# Substitutions in a minibinder against an Actinomycetes histone deacetylase

The target is a histone deacetylase from Actinomycetes.

Target sequence: MTRVWYVSYGSNMHLDRFVRYLDLCRDPTPPAATRPLTIPGGVYLATESPIWGGGRAFYDPHLPRTTAARAYLITERQFGDVVAQEMYRAPGEDLDLRPALDTGRHALGPGRYETLLHLGDHDGHPALTFTAPWRAEDVEHTAPSAAYLTMLKEGLRAAHGWTVDRIAAYLAACTTFWTPEDIENL

Starting minibinder: MSKKLKLLIKLFEALMSDTDKIDFEDLINMAKDEKKAHKVLKSKGFSDEEAKEIIEMLKSIDQ

Predicted structure:
């Protein structure tokens, strides 16, 4: 089966959380591999998460930063079923990845996580993520909750092995609503 | 197809056929008020067990 790297920059960096998405896929098999990844661009916090409260992560490849992520080697079918969940669509239909792979970017709709990005290839597999169709400068940024930041901290520690002060500095660059000191103390 | 996936698909089908205009995003927004979400799901024909499982699934969906 053809595999892709699903590149997570948000709460899905925490593997136990990501497994919950896999449980709702046609194929719930754990990822064949995981790896840390850094990608050009930045994360900002926007919109309102009904689950976490407050801002949720979006990736903007045009920000002059780097993004820490965790990549999961999964099948194209699993990726399509994960994407459907984030788009509030029924999983179970195959997603055509060719437009994103061919041009680097493909919008499946105007929604918050409906834009696919091809982030290059790693170990012979394409790396893909999904984000908003808008740029960070075109949307109101919102404060993330303590619970959400805690999930991001745990995911970054698990994926990258960073110290708490490095994690706090990274997350404080993603949001103006939290200081590094407050993030460290979460 | 897993039991969880079958239930999720059944939910989407029920929402698409419903004239009261409650969509999946509305249910996600209700998920933090479990009593309200449960009542809505019961009104759409889901059992108590199905409604409980749907609410847990809804809580797991958001990046």

All structures and binding effects described here are computational predictions, with no experimental measurement behind them.

## F24W

The F24W mutant is predicted to bind far more weakly than the template, the best design so far, which here is the starting minibinder. Phe24, in the binder's second helix, rests against target Tyr88. With tryptophan, no reliable bound arrangement emerges, suggesting that the larger ring system does not fit there.

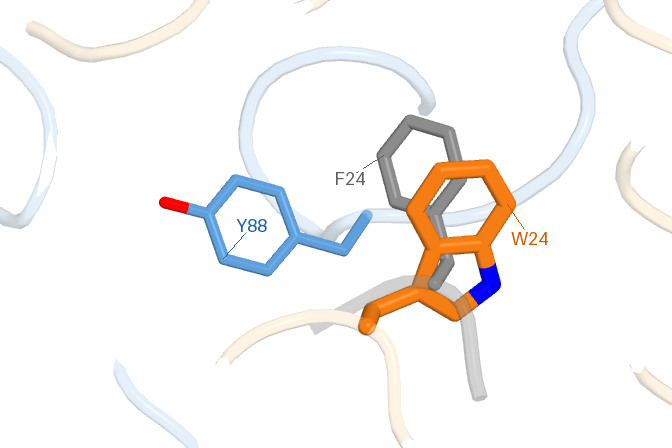
F24W beside target Tyr88, with the old side chain in gray, the new one in orange and the target in blue. In every panel, a dashed line is a polar contact in that particular model; only those that persist from model to model count as bonds in the text.

## D62K

Assessed against the template, D62K is judged far worse in predicted binding. Asp62, in the binder's C-terminal tail, forms a salt bridge with target Arg56, hydrogen-bonds to Ser49 and touches Ile51, while its backbone bonds to Arg17, Tyr21 and Trp52. The mutant cannot be placed with confidence. Lysine would remove a like-charge pairing with target Glu86, but losing the short carboxylate that suits Arg56 and Ser49 probably matters more.

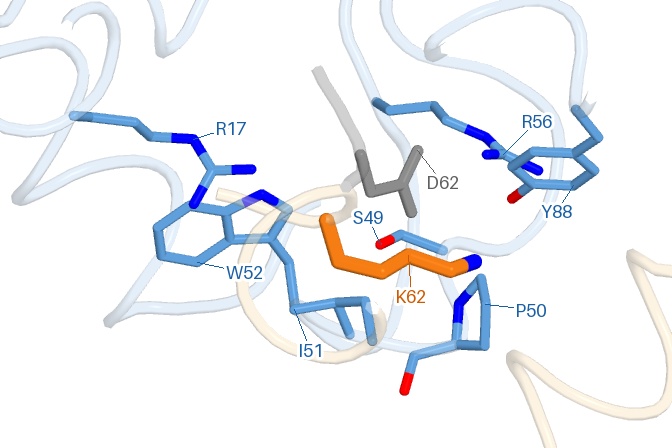
D62K laid onto the earlier design's pose, with target Arg17, Ser49, Pro50, Ile51, Trp52, Arg56 and Tyr88.

## Q63R

The model estimates that Q63R greatly diminishes binding. Gln63 ends the binder, hydrogen-bonding through its backbone to target Ser11, Glu86 and Tyr148 and lying against Tyr113. Arginine leaves the complex poorly defined. It offers the same backbone groups, so its longer, charged side chain may keep them from seating.

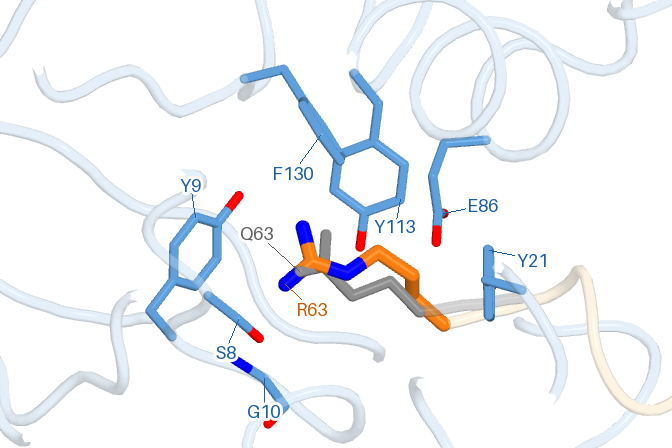
Q63R among target Ser8, Tyr9, Gly10, Tyr21, Glu86, Tyr113 and Phe130.

## F12W

With F12W on the binder, predicted affinity decreases relative to the template. Phe12, in the first helix, covers the target loop at Tyr88, Arg89 and Ala90. The mutant has no dependable modelled placement. Tryptophan is also aromatic, so its size or shape is the likely problem.

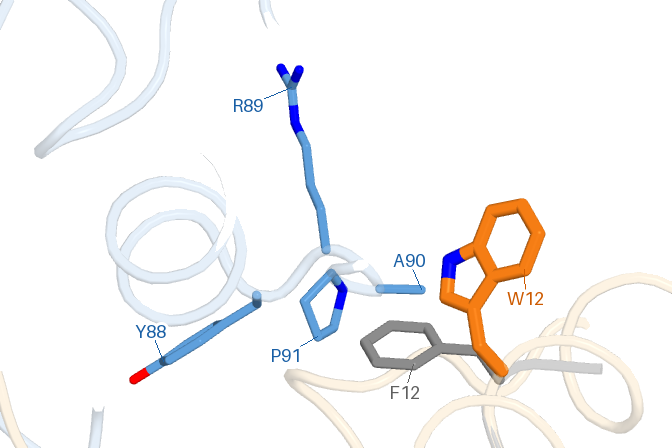
F12W beside target Tyr88, Arg89, Ala90 and Pro91.

## I28W

For I28W, predicted affinity for the target worsens. Ile28, in the binder's second helix, makes nonpolar contact with target Pro50 and Tyr88. The position of the tryptophan mutant is uncertain, and a plausible cause is that a rigid indole crowds a space suited to a compact aliphatic group.

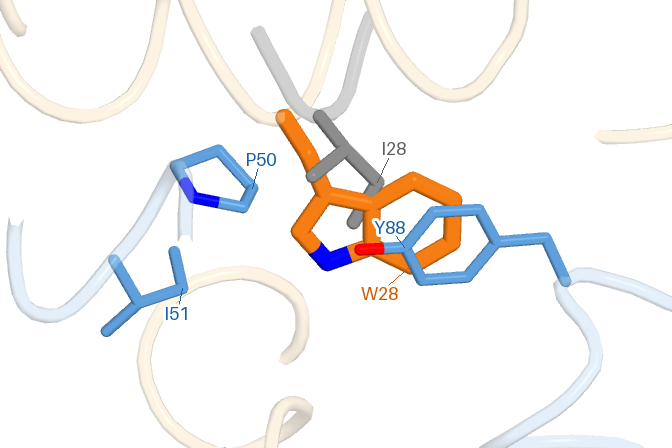
I28W with target Pro50, Ile51 and Tyr88.

## L8S

In predicted binding, the L8S mutant underperforms the template by a wide margin. Leu8, in the binder's first helix, sits against target Pro91, and serine yields no trustworthy complex. A small polar side chain probably leaves the proline ring uncovered and may also destabilize the helix.

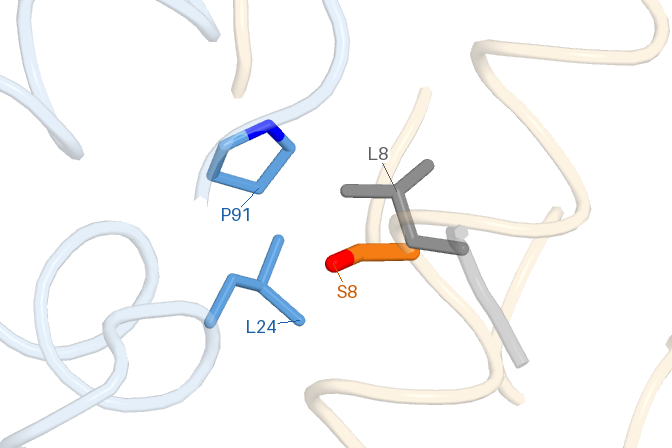
L8S near target Leu24 and Pro91.

## E25L

Compared with the template, E25L is judged worse in modelled binding. Glu25, in the binder's second helix, leans on target Tyr88, whereas the leucine mutant has no well-defined position on the target. Leucine could in principle suit a tyrosine ring, so the contacts do not explain the loss.

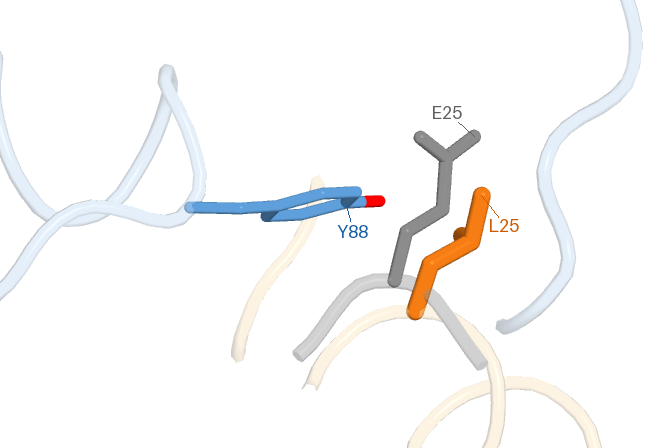
E25L beside target Tyr88.

## D62M

By the model's estimate, D62M sharply reduces binding, and the bound geometry becomes unreliable. Methionine cannot reproduce the salt bridge from binder Asp62 to target Arg56 and is a poor hydrogen-bond partner for Ser49. Because a neutral residue fares badly too, the positive charge of lysine is unlikely to be the whole explanation for D62K.

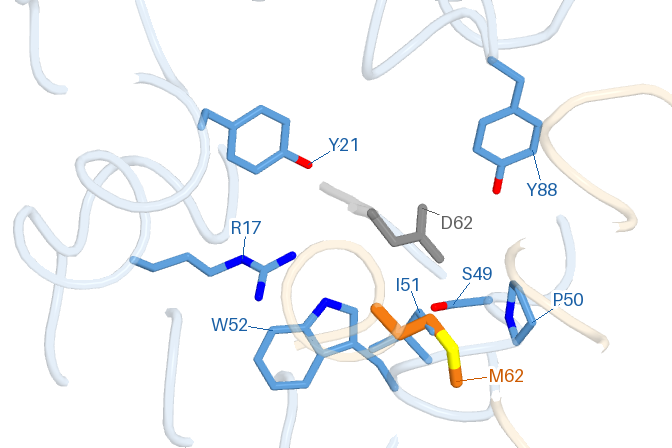
D62M laid onto the earlier design's pose, with target Arg17, Tyr21, Ser49, Pro50, Ile51, Trp52 and Tyr88.

## I61F

With I61F, predicted affinity rises greatly relative to the template. Ile61, at the start of the binder's tail, touches target Leu24, Gln85 and Tyr88. Phenylalanine keeps these partners and adds a backbone hydrogen bond to Arg17.

Elsewhere, binder Leu8 reaches target Leu24, Ile28 reaches Ile51, and Ser60 hydrogen-bonds to Arg20, while Asp62 loses its close packing with Arg56 but keeps the salt bridge. Removing isoleucine's branch next to the backbone may let the tail settle more favorably. This mutant becomes the template.

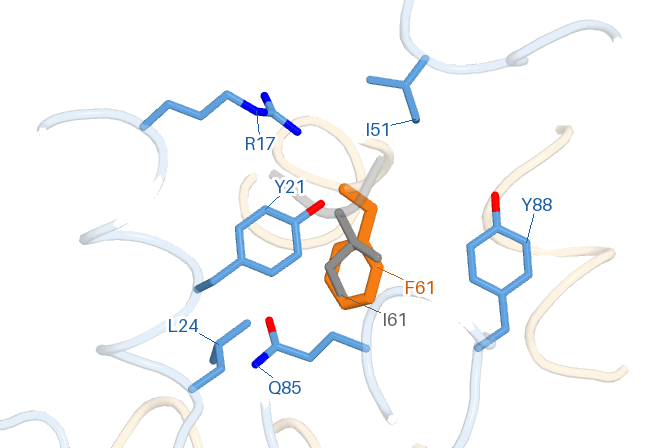
I61F among target Arg17, Tyr21, Leu24, Ile51, Gln85 and Tyr88.

## S60I

For S60I, expected affinity for the target declines. Ser60, at the end of the binder's fourth helix, hydrogen-bonds to target Arg20 and, through its backbone, to Arg17. Isoleucine retains the backbone bond but trades the other for nonpolar contact with Arg20 and Tyr21.

Binder Lys32 shifts from target Ile51 to Pro50, and Phe61 loses Tyr88, although Asp62 regains its packing with Arg56 and Gln63 bonds to Tyr9. The bulkier, branched residue may disturb the neighboring tail, but no single change clearly accounts for the result.

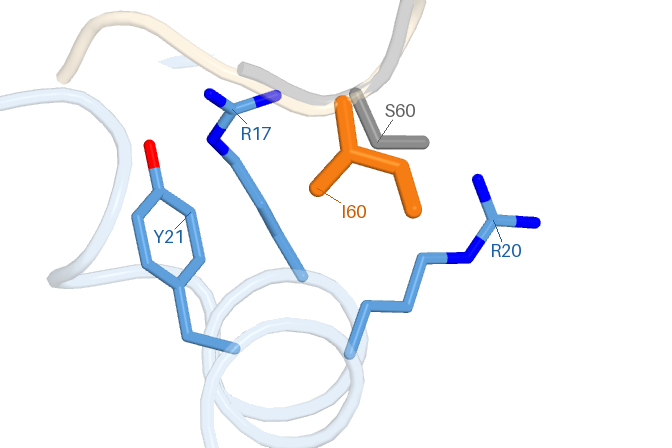
S60I with target Arg17, Arg20 and Tyr21.

## L5Y

The L5Y mutant is predicted to outperform the template in binding. Leu5, in the binder's first helix, touches target Arg26 and Pro91. Tyrosine keeps both and extends to Leu24 and Cys25, and binder Met1 now meets Arg26. The broad ring probably covers this patch more fully than leucine can. The substitution is carried forward, giving a template with L5Y+I61F.

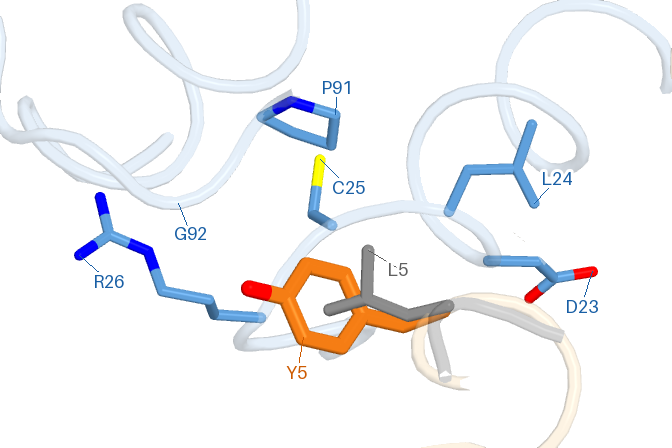
L5Y among target Asp23, Leu24, Cys25, Arg26, Pro91 and Gly92.

## E56K

Set against the template, E56K is judged about equivalent in predicted binding. Neither glutamate nor lysine at this position in the binder's fourth helix makes a persistent contact with the target, which likely explains why reversing the charge matters so little. The template keeps Glu56.

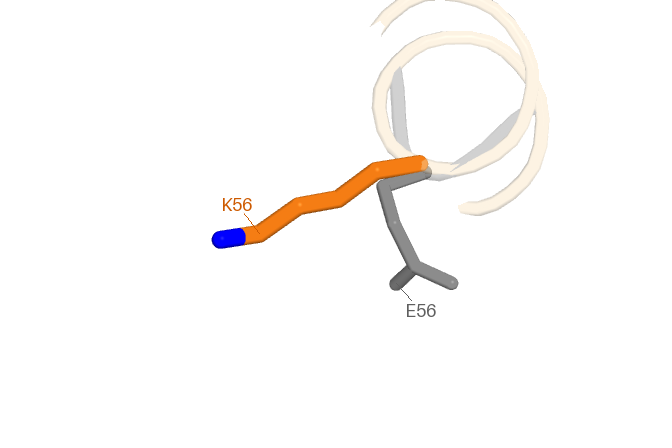
E56K, with no target residue close enough to be drawn.

## M1P

The model estimates that M1P leaves binding essentially unchanged. Methionine and proline at the binder's N-terminus both touch target Arg26. The salt bridge from binder Lys4 to target Asp23 disappears without evident cost, suggesting that it contributes little. The substitution is not adopted.

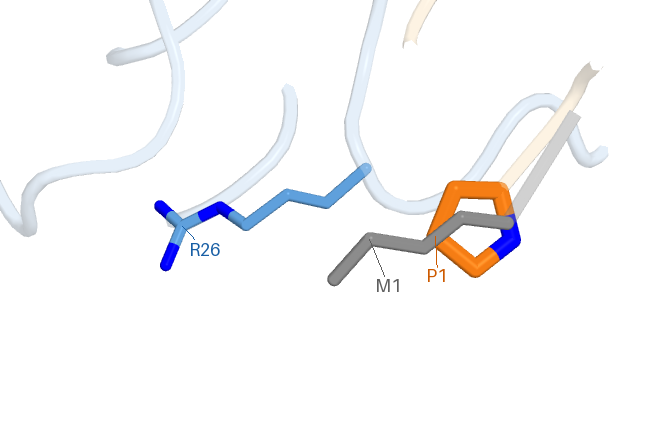
M1P beside target Arg26.

## M57I

With M57I on the binder, predicted affinity roughly matches that of the template. Both side chains offer target Leu24 a hydrophobic surface from the fourth helix. Binder Lys4 loses its salt bridge to target Asp23, and binder Ser60 its hydrogen bond to target Arg20. That bond therefore seems dispensable, and its loss alone is unlikely to explain S60I. Met57 stays.

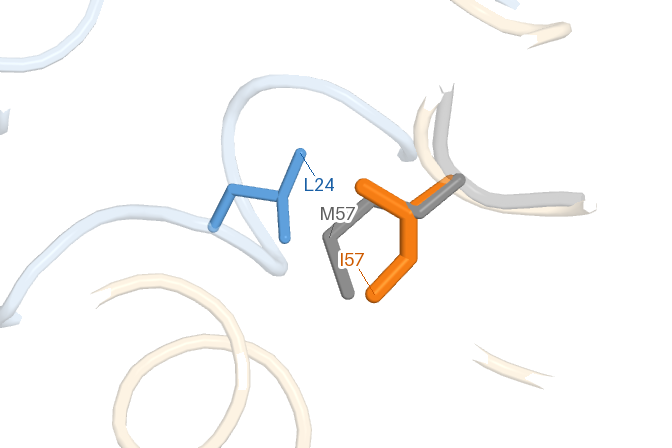
M57I beside target Leu24.

## D62L

For D62L, predicted affinity for the target worsens greatly. In this template, binder Asp62 also hydrogen-bonds to target Tyr88, alongside its bonds to Arg17, Tyr21, Ser49, Trp52 and Arg56. Leucine loses this network and only grazes Pro50 and Ile51.

The binder shifts: its Ile28 leaves target Pro50 and its Lys32 leaves Ile51. New contacts from binder Ser2, Glu25 and Phe61 to target Pro28, Pro50 and Tyr21, respectively, do not compensate. Together with D62K and D62M, this suggests that the carboxylate anchors the tail. Asp62 is retained.

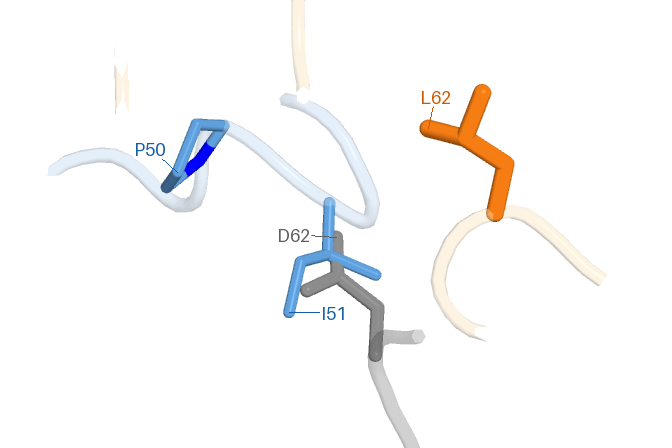
D62L near target Pro50 and Ile51, with the old binder laid onto the new pose.

## N29Q

The N29Q mutant's predicted binding parallels that of the template. Asn29, in the binder's second helix, only brushes target Pro50. The longer glutamine makes fuller contact, and binder Asp62 now also lies against target Tyr88. These additions appear too modest to matter, and the template is unchanged.

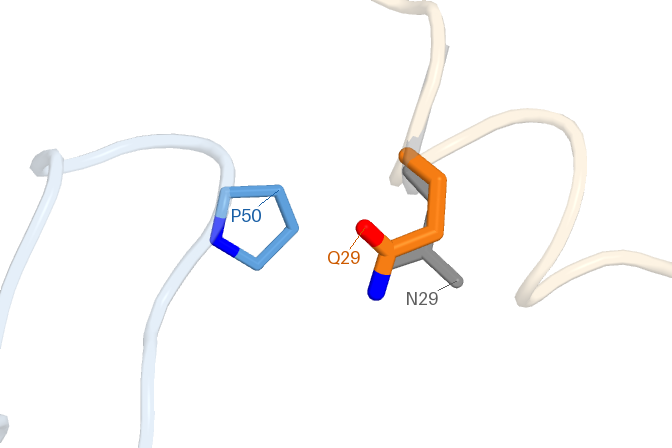
N29Q beside target Pro50.

## A31N

Weighed against the template, A31N is judged comparable in modelled binding. Ala31, in the binder's second helix, has only slight contact with target Ile51. Asparagine touches Pro50 and Ile51 and hydrogen-bonds to the Pro50 backbone, but binder Lys32 loses its contact with Ile51 and its bond to that residue's backbone. One hold on the loop seems to replace another, and Ala31 is kept.

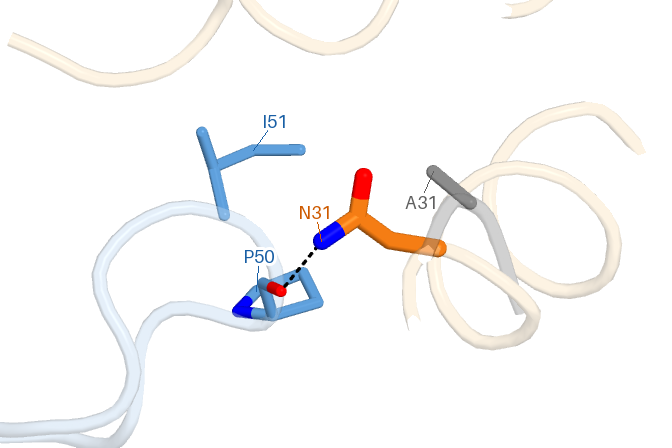
A31N with target Pro50 and Ile51.

## F61K

According to the model, F61K makes little difference to binding. Lysine gives up the nonpolar contacts of binder Phe61 with target Leu24, Gln85 and Tyr88, hydrogen-bonds to Gln85 instead, and preserves the backbone bond to Arg17.

The gain from I61F therefore need not depend on an aromatic ring. Phenylalanine and lysine both lack isoleucine's branch next to the backbone, and both allow the Arg17 bond, which may be what counts. The template retains Phe61.

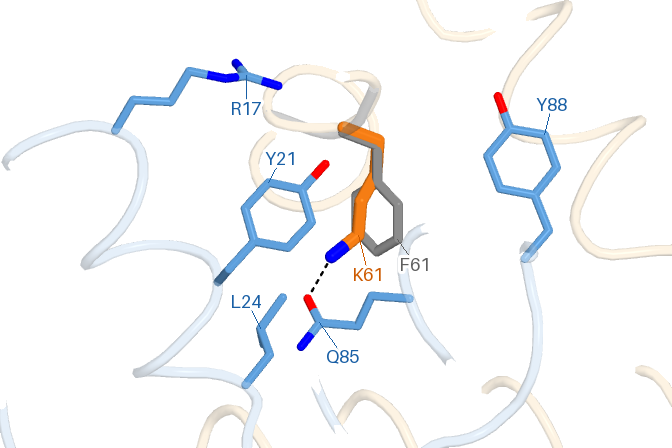
F61K among target Arg17, Tyr21, Leu24, Gln85 and Tyr88.

## The resulting design

The best design overall carries L5Y+I61F. It is predicted to bind far better than the starting minibinder, and its interface is modelled with confidence.

Final sequence: MSKKYKLLIKLFEALMSDTDKIDFEDLINMAKDEKKAHKVLKSKGFSDEEAKEIIEMLKSFDQ

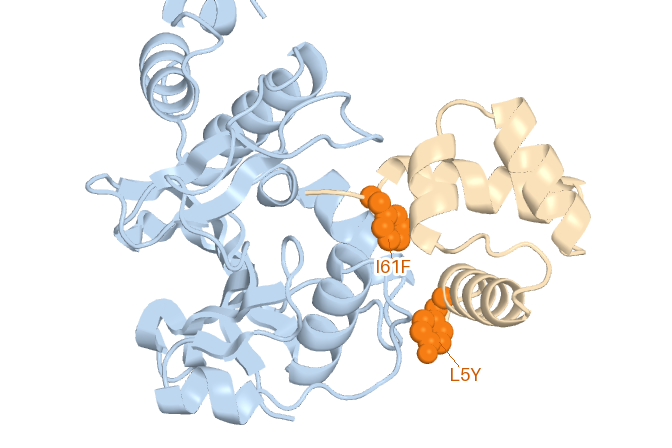
The whole final complex, with the target in pale blue, the binder in pale orange and the side chains that differ from the start as orange spheres.

## What the predictions favor

The predictions favor a binder whose C-terminal tail is held by polar bonds. Binder position 62 calls for aspartate facing target Arg56 and Ser49, since lysine, methionine and leucine all bring large predicted losses. Glutamine is strongly preferred to arginine at 63, and serine to isoleucine at 60. At 61, phenylalanine or lysine serves, apparently by allowing a backbone bond to target Arg17.

The helices supply a largely nonpolar surface. Tyrosine at binder position 5 spans target Leu24 to Arg26 and Pro91, while Leu8 covers Leu24 and Pro91. Binder Phe12, Phe24, Glu25 and Ile28 surround target Tyr88, with Ile28 also reaching Pro50 and Ile51. The substitutions tested at binder positions 1, 29, 31, 56 and 57 are tolerated but offer no predicted advantage.

Beyond the disfavored changes in the tail, the predictions argue against tryptophan at binder positions 12, 24 and 28, serine at 8 and leucine at 25. Extra bulk is favored only where there appears to be room for it, as at positions 5 and 61.